Mutating a minibinder against a CDC48 N-terminal subdomain protein

The target was a CDC48 N-terminal subdomain domain-containing protein from Thermoprotei, or possibly one domain of it.

Target sequence: MYVVSEKAAEEGKKRDIKALVAVIPPATQLRKREGPKVKERRIRVRLKPDIKEGELHISPSLAQELSIKEVAELSVPGKKKMRFKAVLDDKVPVNEVWVSEEVMKERGVADNTLATVRGA

Starting design: SLRKRRIVEEFMRKLKKIDIYHNEPEYVANLAWNILRNLIRPYLSKSILEEMRKEFFRIFIDYDEEMITRKQLKIMYKTMKNLAKIFVKFIP

Backbone model:
């Protein structure tokens, strides 16, 4: 009986955990972001040795689609959000953004990493 | 118990050292979970820890660091302290 009840006790604990936590609102639900929906795009981050620190090169068509004017925000999973001066560059493929190789390697971001870009 | 109280206090001490203003919410959440997990995992099964992890991320995810105020920060810390208090109830 006690051997079988160990699994039953664990399932009971899982239910108790859910029940007790259910009365705690998520921290972010206390103040939800309100405002215009900001378009964003999942893209590949390419690391280039000739891109200046603080710059993100992006195709003009993608920048227009995302309403990116002067500042782009790059979100790499597991990393702090990064903000860059947006530079419109016809050489950049529409599904990529180009950033400084040196800076991004220091931050642990590999070439061709999938990330999200948006206007800031 | 004294052990449970010390775990909660140590979690909060380390949590408050995380720079939430200059780090992504997901990164902060991962650091915070790792802190709490390391304090409680000697006492809990992997199955219970996984359930706690799911609940932790459901609560902690998606705060907006651009809009966080002192009032919101206090609420976030109170929420995380309450969550830790719940989790330590399951320690023997």
């Amino acid at each position: 009986m006690y051997v079988v009840s160990e699994k039953a006790a664990e399932e009971g604990k899982k239910r108790d955990i859910k029940a007790l936590v259910a009365v705690i609102p998520p921290a972010t639900q206390l103040r939800k972001r309100e405002g215009p929906k900001v378009k964003e795009r999942r893209i590949r981050v390419r690391l280039k040795p000739d891109i200046k620190e603080g710059e993100l090169h992006i195709s003009p068509s993608l920048a227009q689609e995302l309403s990116i004017k002067e500042v782009a925000e790059l979100s790499v999973p597991g990393k702090k959000k990064m903000r860059f001066k947006a530079v419109l560059d016809d050489k950049v493929p529409v599904n990529e953004v180009w950033v400084s190789e040196e800076v991004m390697k220091e931050r642990g971001v590999a070439d061709n990493t999938l990330a999200t870009v948006r206007g800031a | 118990s004294l052990r449970k109280r010390r775990i909660v206090e140590e979690f909060m001490r380390k949590l408050k050292k995380i720079d939430i203003y200059h780090n992504e919410p997901e990164y902060v959440a991962n650091l915070a979970w790792n802190i709490l997990r390391n304090l409680i995992r000697p006492y809990l099964s992997k199955s219970i820890l996984e359930e706690m992890r799911k609940e932790f991320f459901r609560i902690f995810i998606d705060y907006d660091e651009e809009m966080i105020t002192r009032k919101q920060l206090k609420i976030m810390y109170k929420t995380m302290k309450n969550l830790a208090k719940i989790f330590v109830k399951f320690i023997p």

All structures and effects on binding described here came from computation, not experiment.

The 92-residue binder began with its third and fourth helices against a helical stretch of the target. Binder Ile48, Met52, Ile59, Leu83, Ile86 and Phe90 covered a largely hydrophobic strip that included target Ile17, Leu20, Val21 and Ile24. Along its edge, binder Ser45 and Ser47 hydrogen-bonded to target Glu10 and Lys14, and binder Glu51 formed a salt bridge with target Lys18. Each variant was compared with the template, the best design up to that point.

1. The outcome of I86F was a predicted loss of binding. In the fourth helix, binder Ile86 had packed against target Leu20, Val21 and Ile24. With phenylalanine the complex could not be modelled reliably, perhaps because the ring was too bulky. The template kept isoleucine.

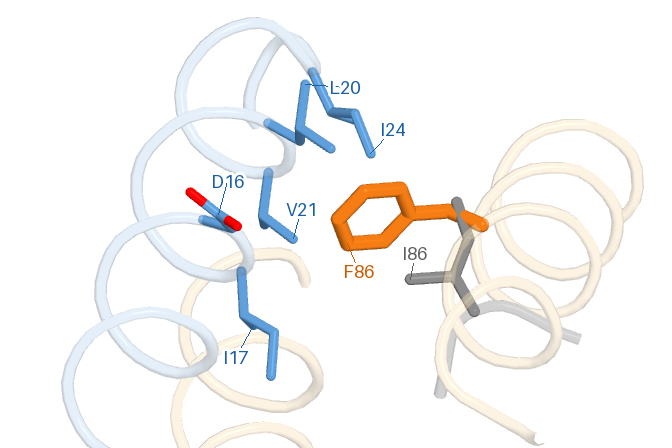
I86F, with the old side chain in gray, the new one in orange and target Asp16, Ile17, Leu20, Val21 and Ile24 in blue. Each close-up shows one of several predicted models, with close polar atoms joined by dashes; the text goes by what most predictions agree on, which may be fewer bonds.

2. With F90L, the modelled association seemed to hold. Binder Phe90, further along that helix, had covered target Lys13, Asp16, Ile17 and Leu20, whereas leucine reached only Ile17. A smaller hydrophobic group apparently sufficed, but without an advantage it was not adopted.

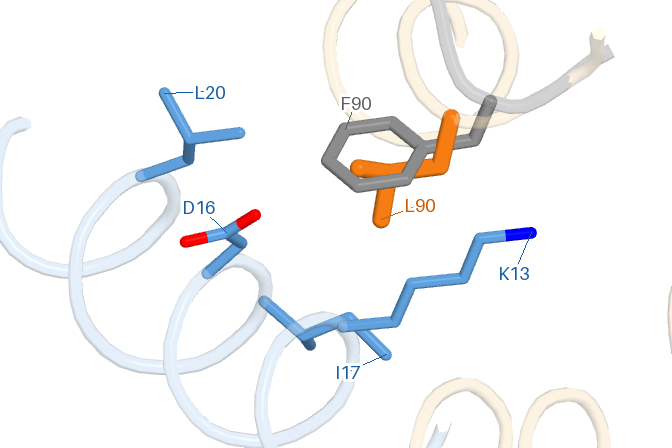
F90L beside target Lys13, Asp16, Ile17 and Leu20.

3. Q72E was predicted to be a neutral change. Binder Gln72, in the fourth helix, had only grazed target Arg31. Glutamate packed against it and formed a salt bridge, but the pose shifted and the new charge pair brought no net benefit. Glutamine stayed.

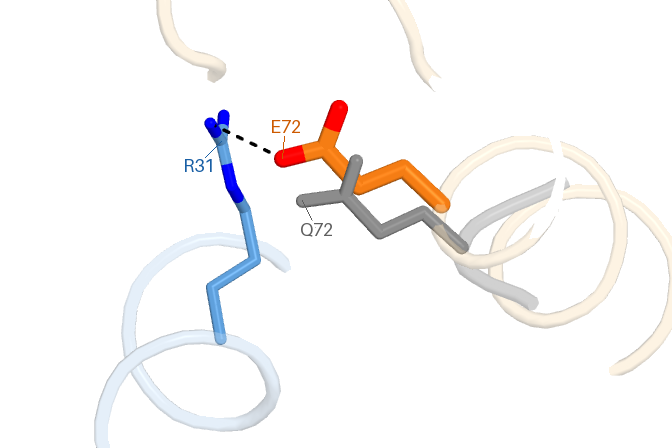
Q72E near target Arg31, with the old binder laid onto the new pose.

4. Predicted engagement of the target by the F90Y variant waned. No trustworthy pose emerged to compare with the packing of binder Phe90. Since leucine had been tolerated, the added hydroxyl may have been too polar or too large for the site, and it was rejected.

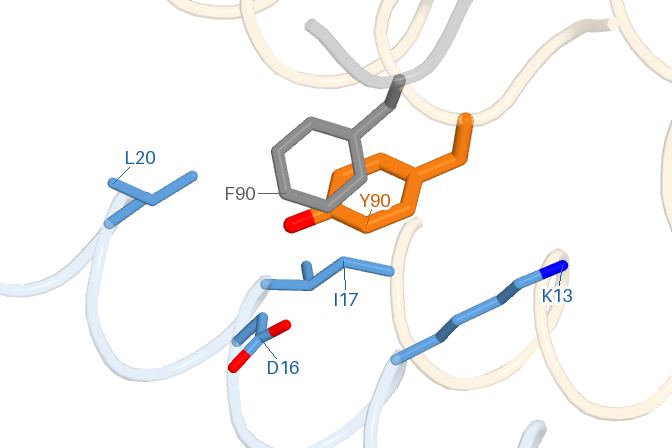
F90Y with target Lys13, Asp16, Ile17 and Leu20.

5. Given E65I, the binder was expected to bind about as strongly. The pose shifted, but neither glutamate nor isoleucine made a lasting target contact from this third-helix position. The template was unchanged.

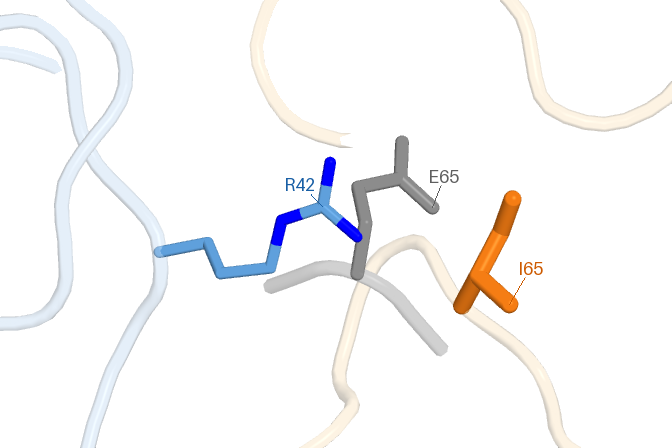
E65I and target Arg42, with the old binder laid onto the new pose.

6. The outcome of D64H was a large predicted gain in binding. Binder Asp64, in the third helix, had lacked a steady partner. His64 hydrogen-bonded through both backbone and side chain to Arg42, on a target strand. A binder loop also engaged, with Tyr21 bonding to target Arg42, and His22 packing against target Ala115 and bonding to Thr116. This wider interface probably contributed, and the variant became the template.

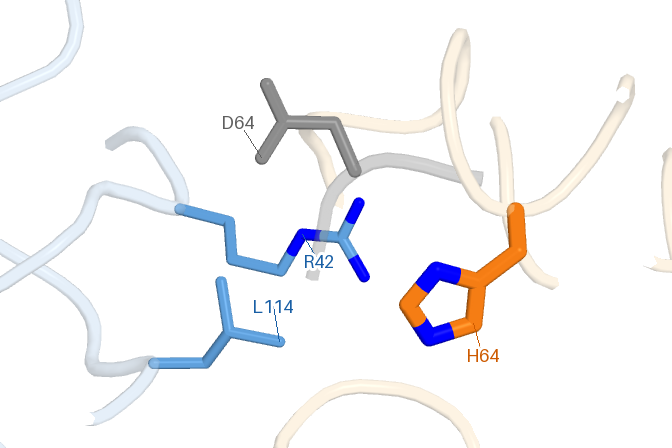
D64H with target Arg42 and Leu114, the old binder laid onto the new pose.

7. With E55D, the computed association appeared to hold. The shorter acid still touched target Val21 from the third helix, although binder Glu51 and Ile59 lost packing against target Ile17 and Val21, respectively. Glu55 was retained.

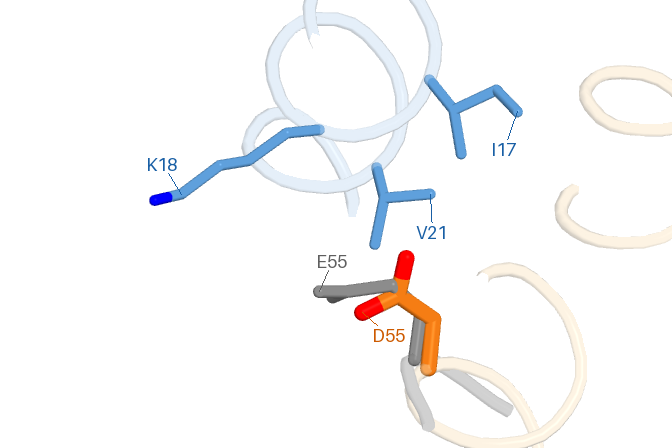
E55D alongside target Ile17, Lys18 and Val21.

8. I68T probably made a better binder, by prediction. Binder Ile68, in the loop between the third and fourth helices, had packed against target Arg41 and paired backbone to backbone with Arg42. Threonine preserved both interactions and added a hydrogen bond to Arg41, against which binder Thr69 now packed too. A small hydroxyl-bearing residue seemed to suit this polar neighbor, and it joined the template.

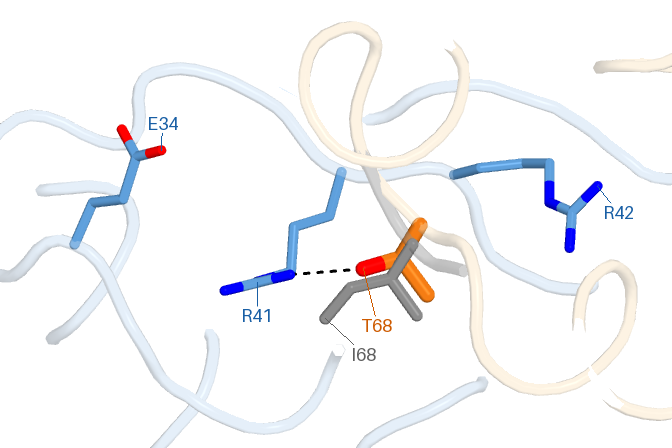
I68T among target Glu34, Arg41 and Arg42.

9. Modelled engagement by the S45T variant persisted essentially unchanged. Serine and threonine each hydrogen-bonded to target Glu10 from the loop before the third helix, so the shared hydroxyl was presumably what mattered. Serine remained.

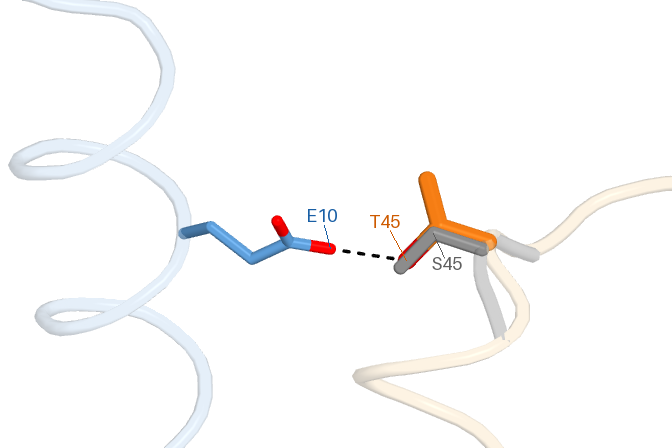
S45T next to target Glu10.

10. Carrying K71L, the binder was predicted to bind more strongly. Binder Lys71, in the fourth helix, had made no stable contact, whereas leucine packed against Glu34 in a target loop. Binder Thr69 and Ile75 also reached target Val38 and Arg33, while binder Thr68 stopped packing against target Arg41. Leucine plausibly settled against the nonpolar part of the glutamate better than a mobile lysine could. It was carried forward.

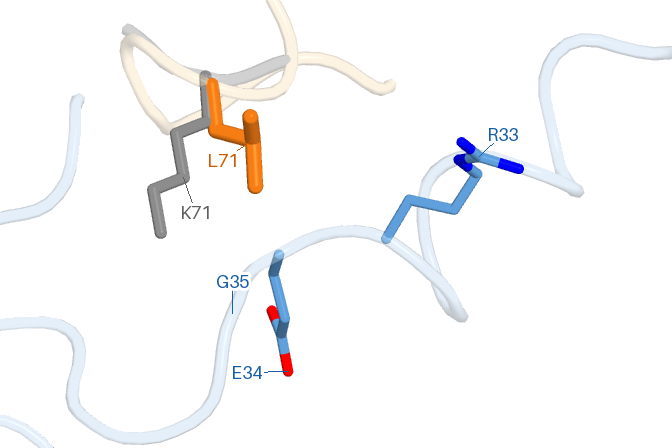
K71L beside target Arg33, Glu34 and Gly35.

11. The outcome of F90R was a computed loss of binding. Arginine still touched target Ile17 and Leu20 but gave up Lys13 and Asp16. Despite some new packing elsewhere, the polar links from binder Ser45, Ser47 and Glu51 disappeared. Together with the leucine and tyrosine variants, this suggested a preference for a purely hydrophobic side chain. Phe90 stayed.

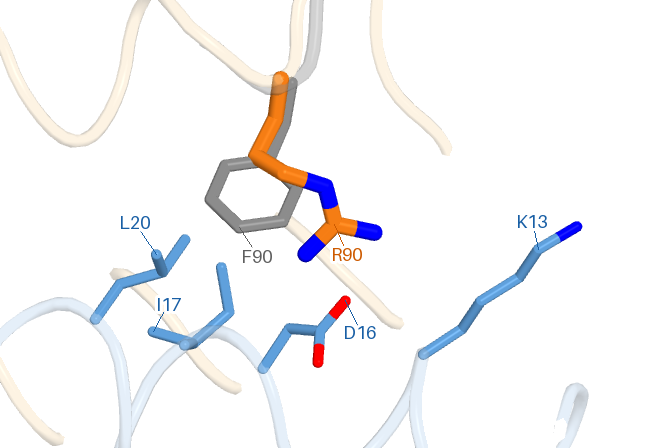
F90R facing target Lys13, Asp16, Ile17 and Leu20.

12. With the reversion H64D, the predicted association deteriorated. Aspartate kept the backbone hydrogen bond to target Arg42 and replaced histidine's side-chain bond with a salt bridge. The contacts did not explain the loss, but the comparison again favored histidine, which was retained.

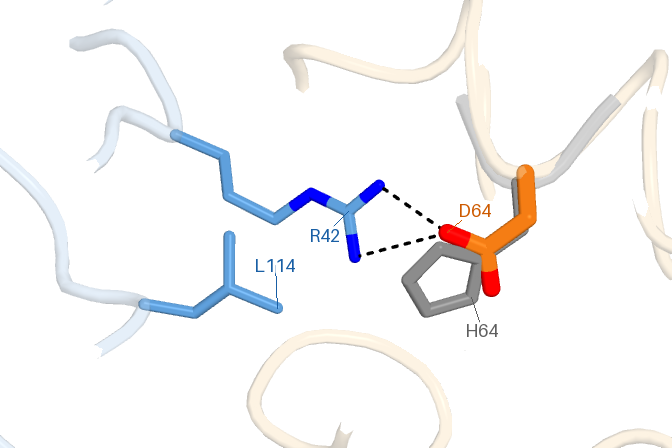
H64D with target Arg42 and Leu114.

13. D62H was probably neutral for computed binding. Both residues merely brushed target Ala27 from the third helix. Binder Glu66 gained packing against target Leu30 while binder Ile59 lost it against target Ile24, and the mutation was set aside.

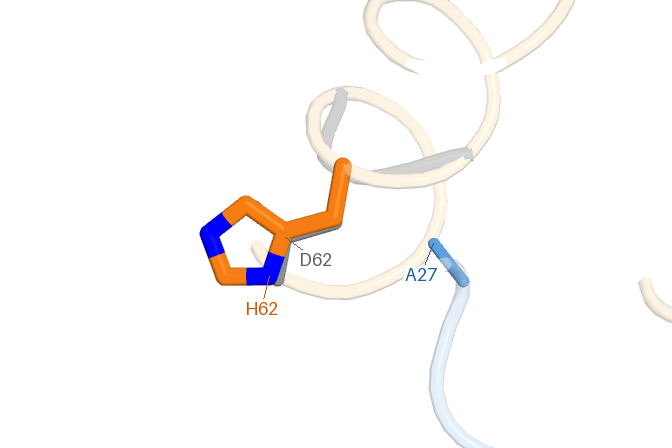
D62H near target Ala27.

14. Predicted engagement by the M67N variant fell sharply. The backbone at this binder loop position still hydrogen-bonded to target Arg42, but neighboring Thr68 and Thr69 lost their hold on target Arg41. New contacts from binder Asp62 and Tyr63 did not compensate. Methionine may have helped to shape the loop, and the template kept it.

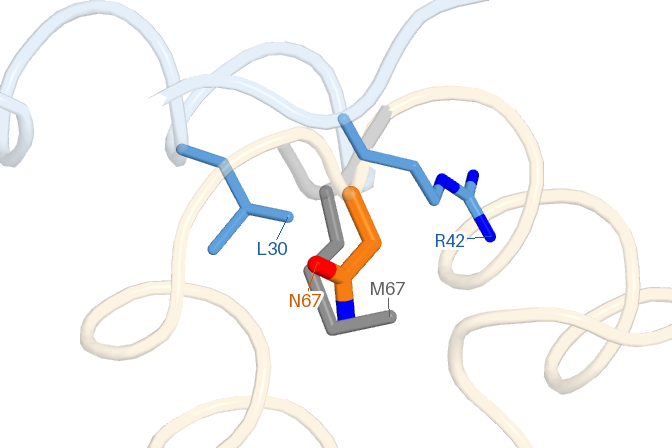
M67N with target Leu30 and Arg42.

15. Given N23F, the binder was expected to bind far less strongly. Binder Asn23, in the loop carrying Tyr21 and His22, had scarcely met target Leu114, and phenylalanine found no steady partner. Binder Thr69 lost its packing against target Arg41, but the contacts hardly accounted for so large a drop. Asparagine was kept, its role possibly being to support the loop's conformation.

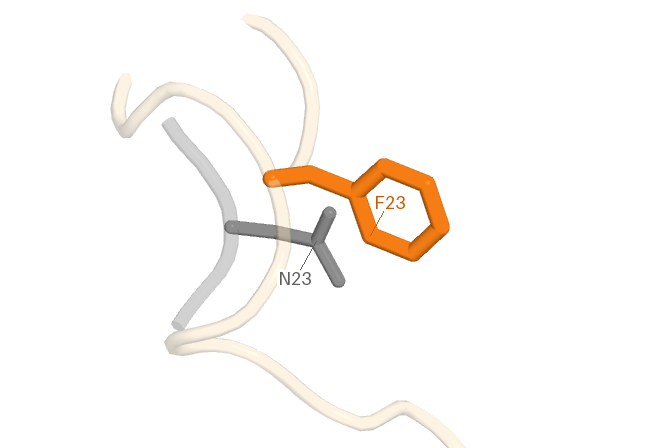
N23F, with the old binder laid onto the new pose and no target residue close enough to draw.

16. The outcome of Q72V was a large predicted loss of binding. In this template, binder Gln72 hydrogen-bonded to the backbone of target Leu30 and packed against Leu30 and Glu34. Valine kept only the Leu30 packing, and binder Tyr63 and Thr69 lost packing against target Pro26 and Arg41. As glutamate had been tolerated earlier, the site seemed to favor a long polar side chain. Glutamine remained.

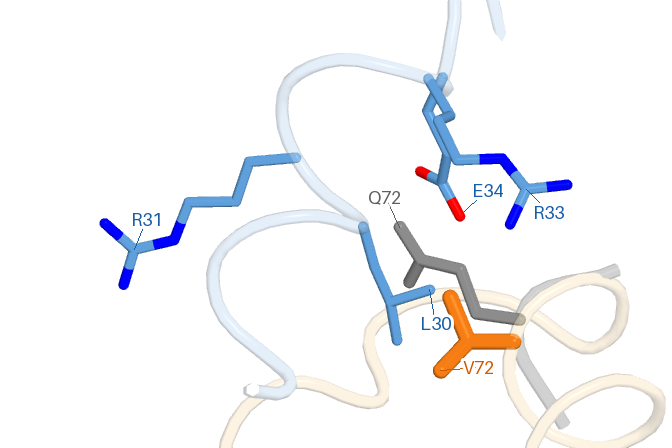
Q72V among target Leu30, Arg31, Arg33 and Glu34.

17. With S45T, now made on the updated template, the modelled association again seemed to hold. Threonine kept serine's hydrogen bond to target Glu10 and added packing against it, to no clear benefit. It was not adopted.

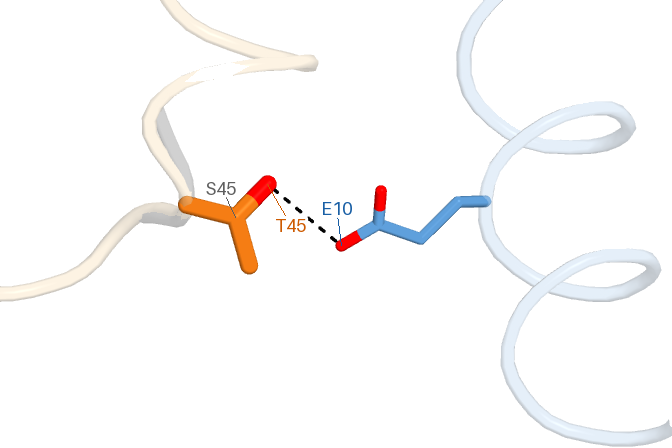
S45T beside target Glu10.

The best design combined D64H, I68T and K71L. It was predicted to bind far better than the starting design, and its interface was modelled with confidence.

Final design: SLRKRRIVEEFMRKLKKIDIYHNEPEYVANLAWNILRNLIRPYLSKSILEEMRKEFFRIFIDYHEEMTTRLQLKIMYKTMKNLAKIFVKFIP

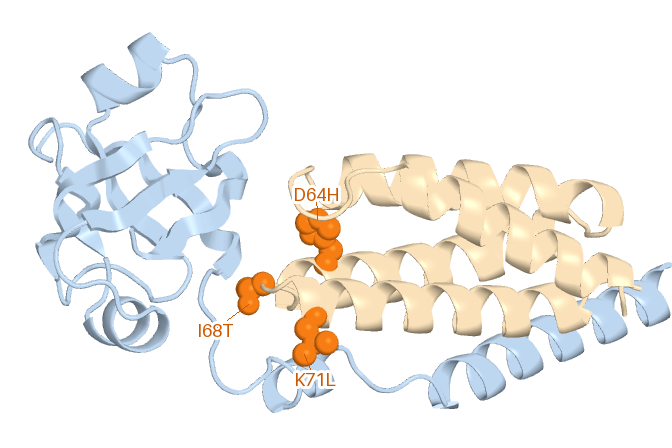
The final complex, with the target in pale blue, the binder in pale orange and side chains that differ from the start as orange spheres.

On the target's helical strip, from Ile17 to Ile24, the predictions favored hydrophobic side chains of suitable size: isoleucine at binder position 86 and phenylalanine or leucine at 90. Beside it, either serine or threonine at binder position 45 served target Glu10.

At target Arg41 and Arg42, they favored backbone hydrogen bonds supported by binder His64 and Thr68, with Met67 preserved and the loop bearing Tyr21, His22 and Asn23 left intact. Around target Leu30 and Glu34, they favored leucine at binder position 71 and a long polar residue such as glutamine at 72.

The substitutions to avoid, by the same predictions, were phenylalanine at binder positions 23 and 86, tyrosine or arginine at 90, aspartate at 64, asparagine at 67 and valine at 72. Neither salt bridge introduced opposite a target arginine improved computed binding, so matching charges alone was a poor guide to this surface.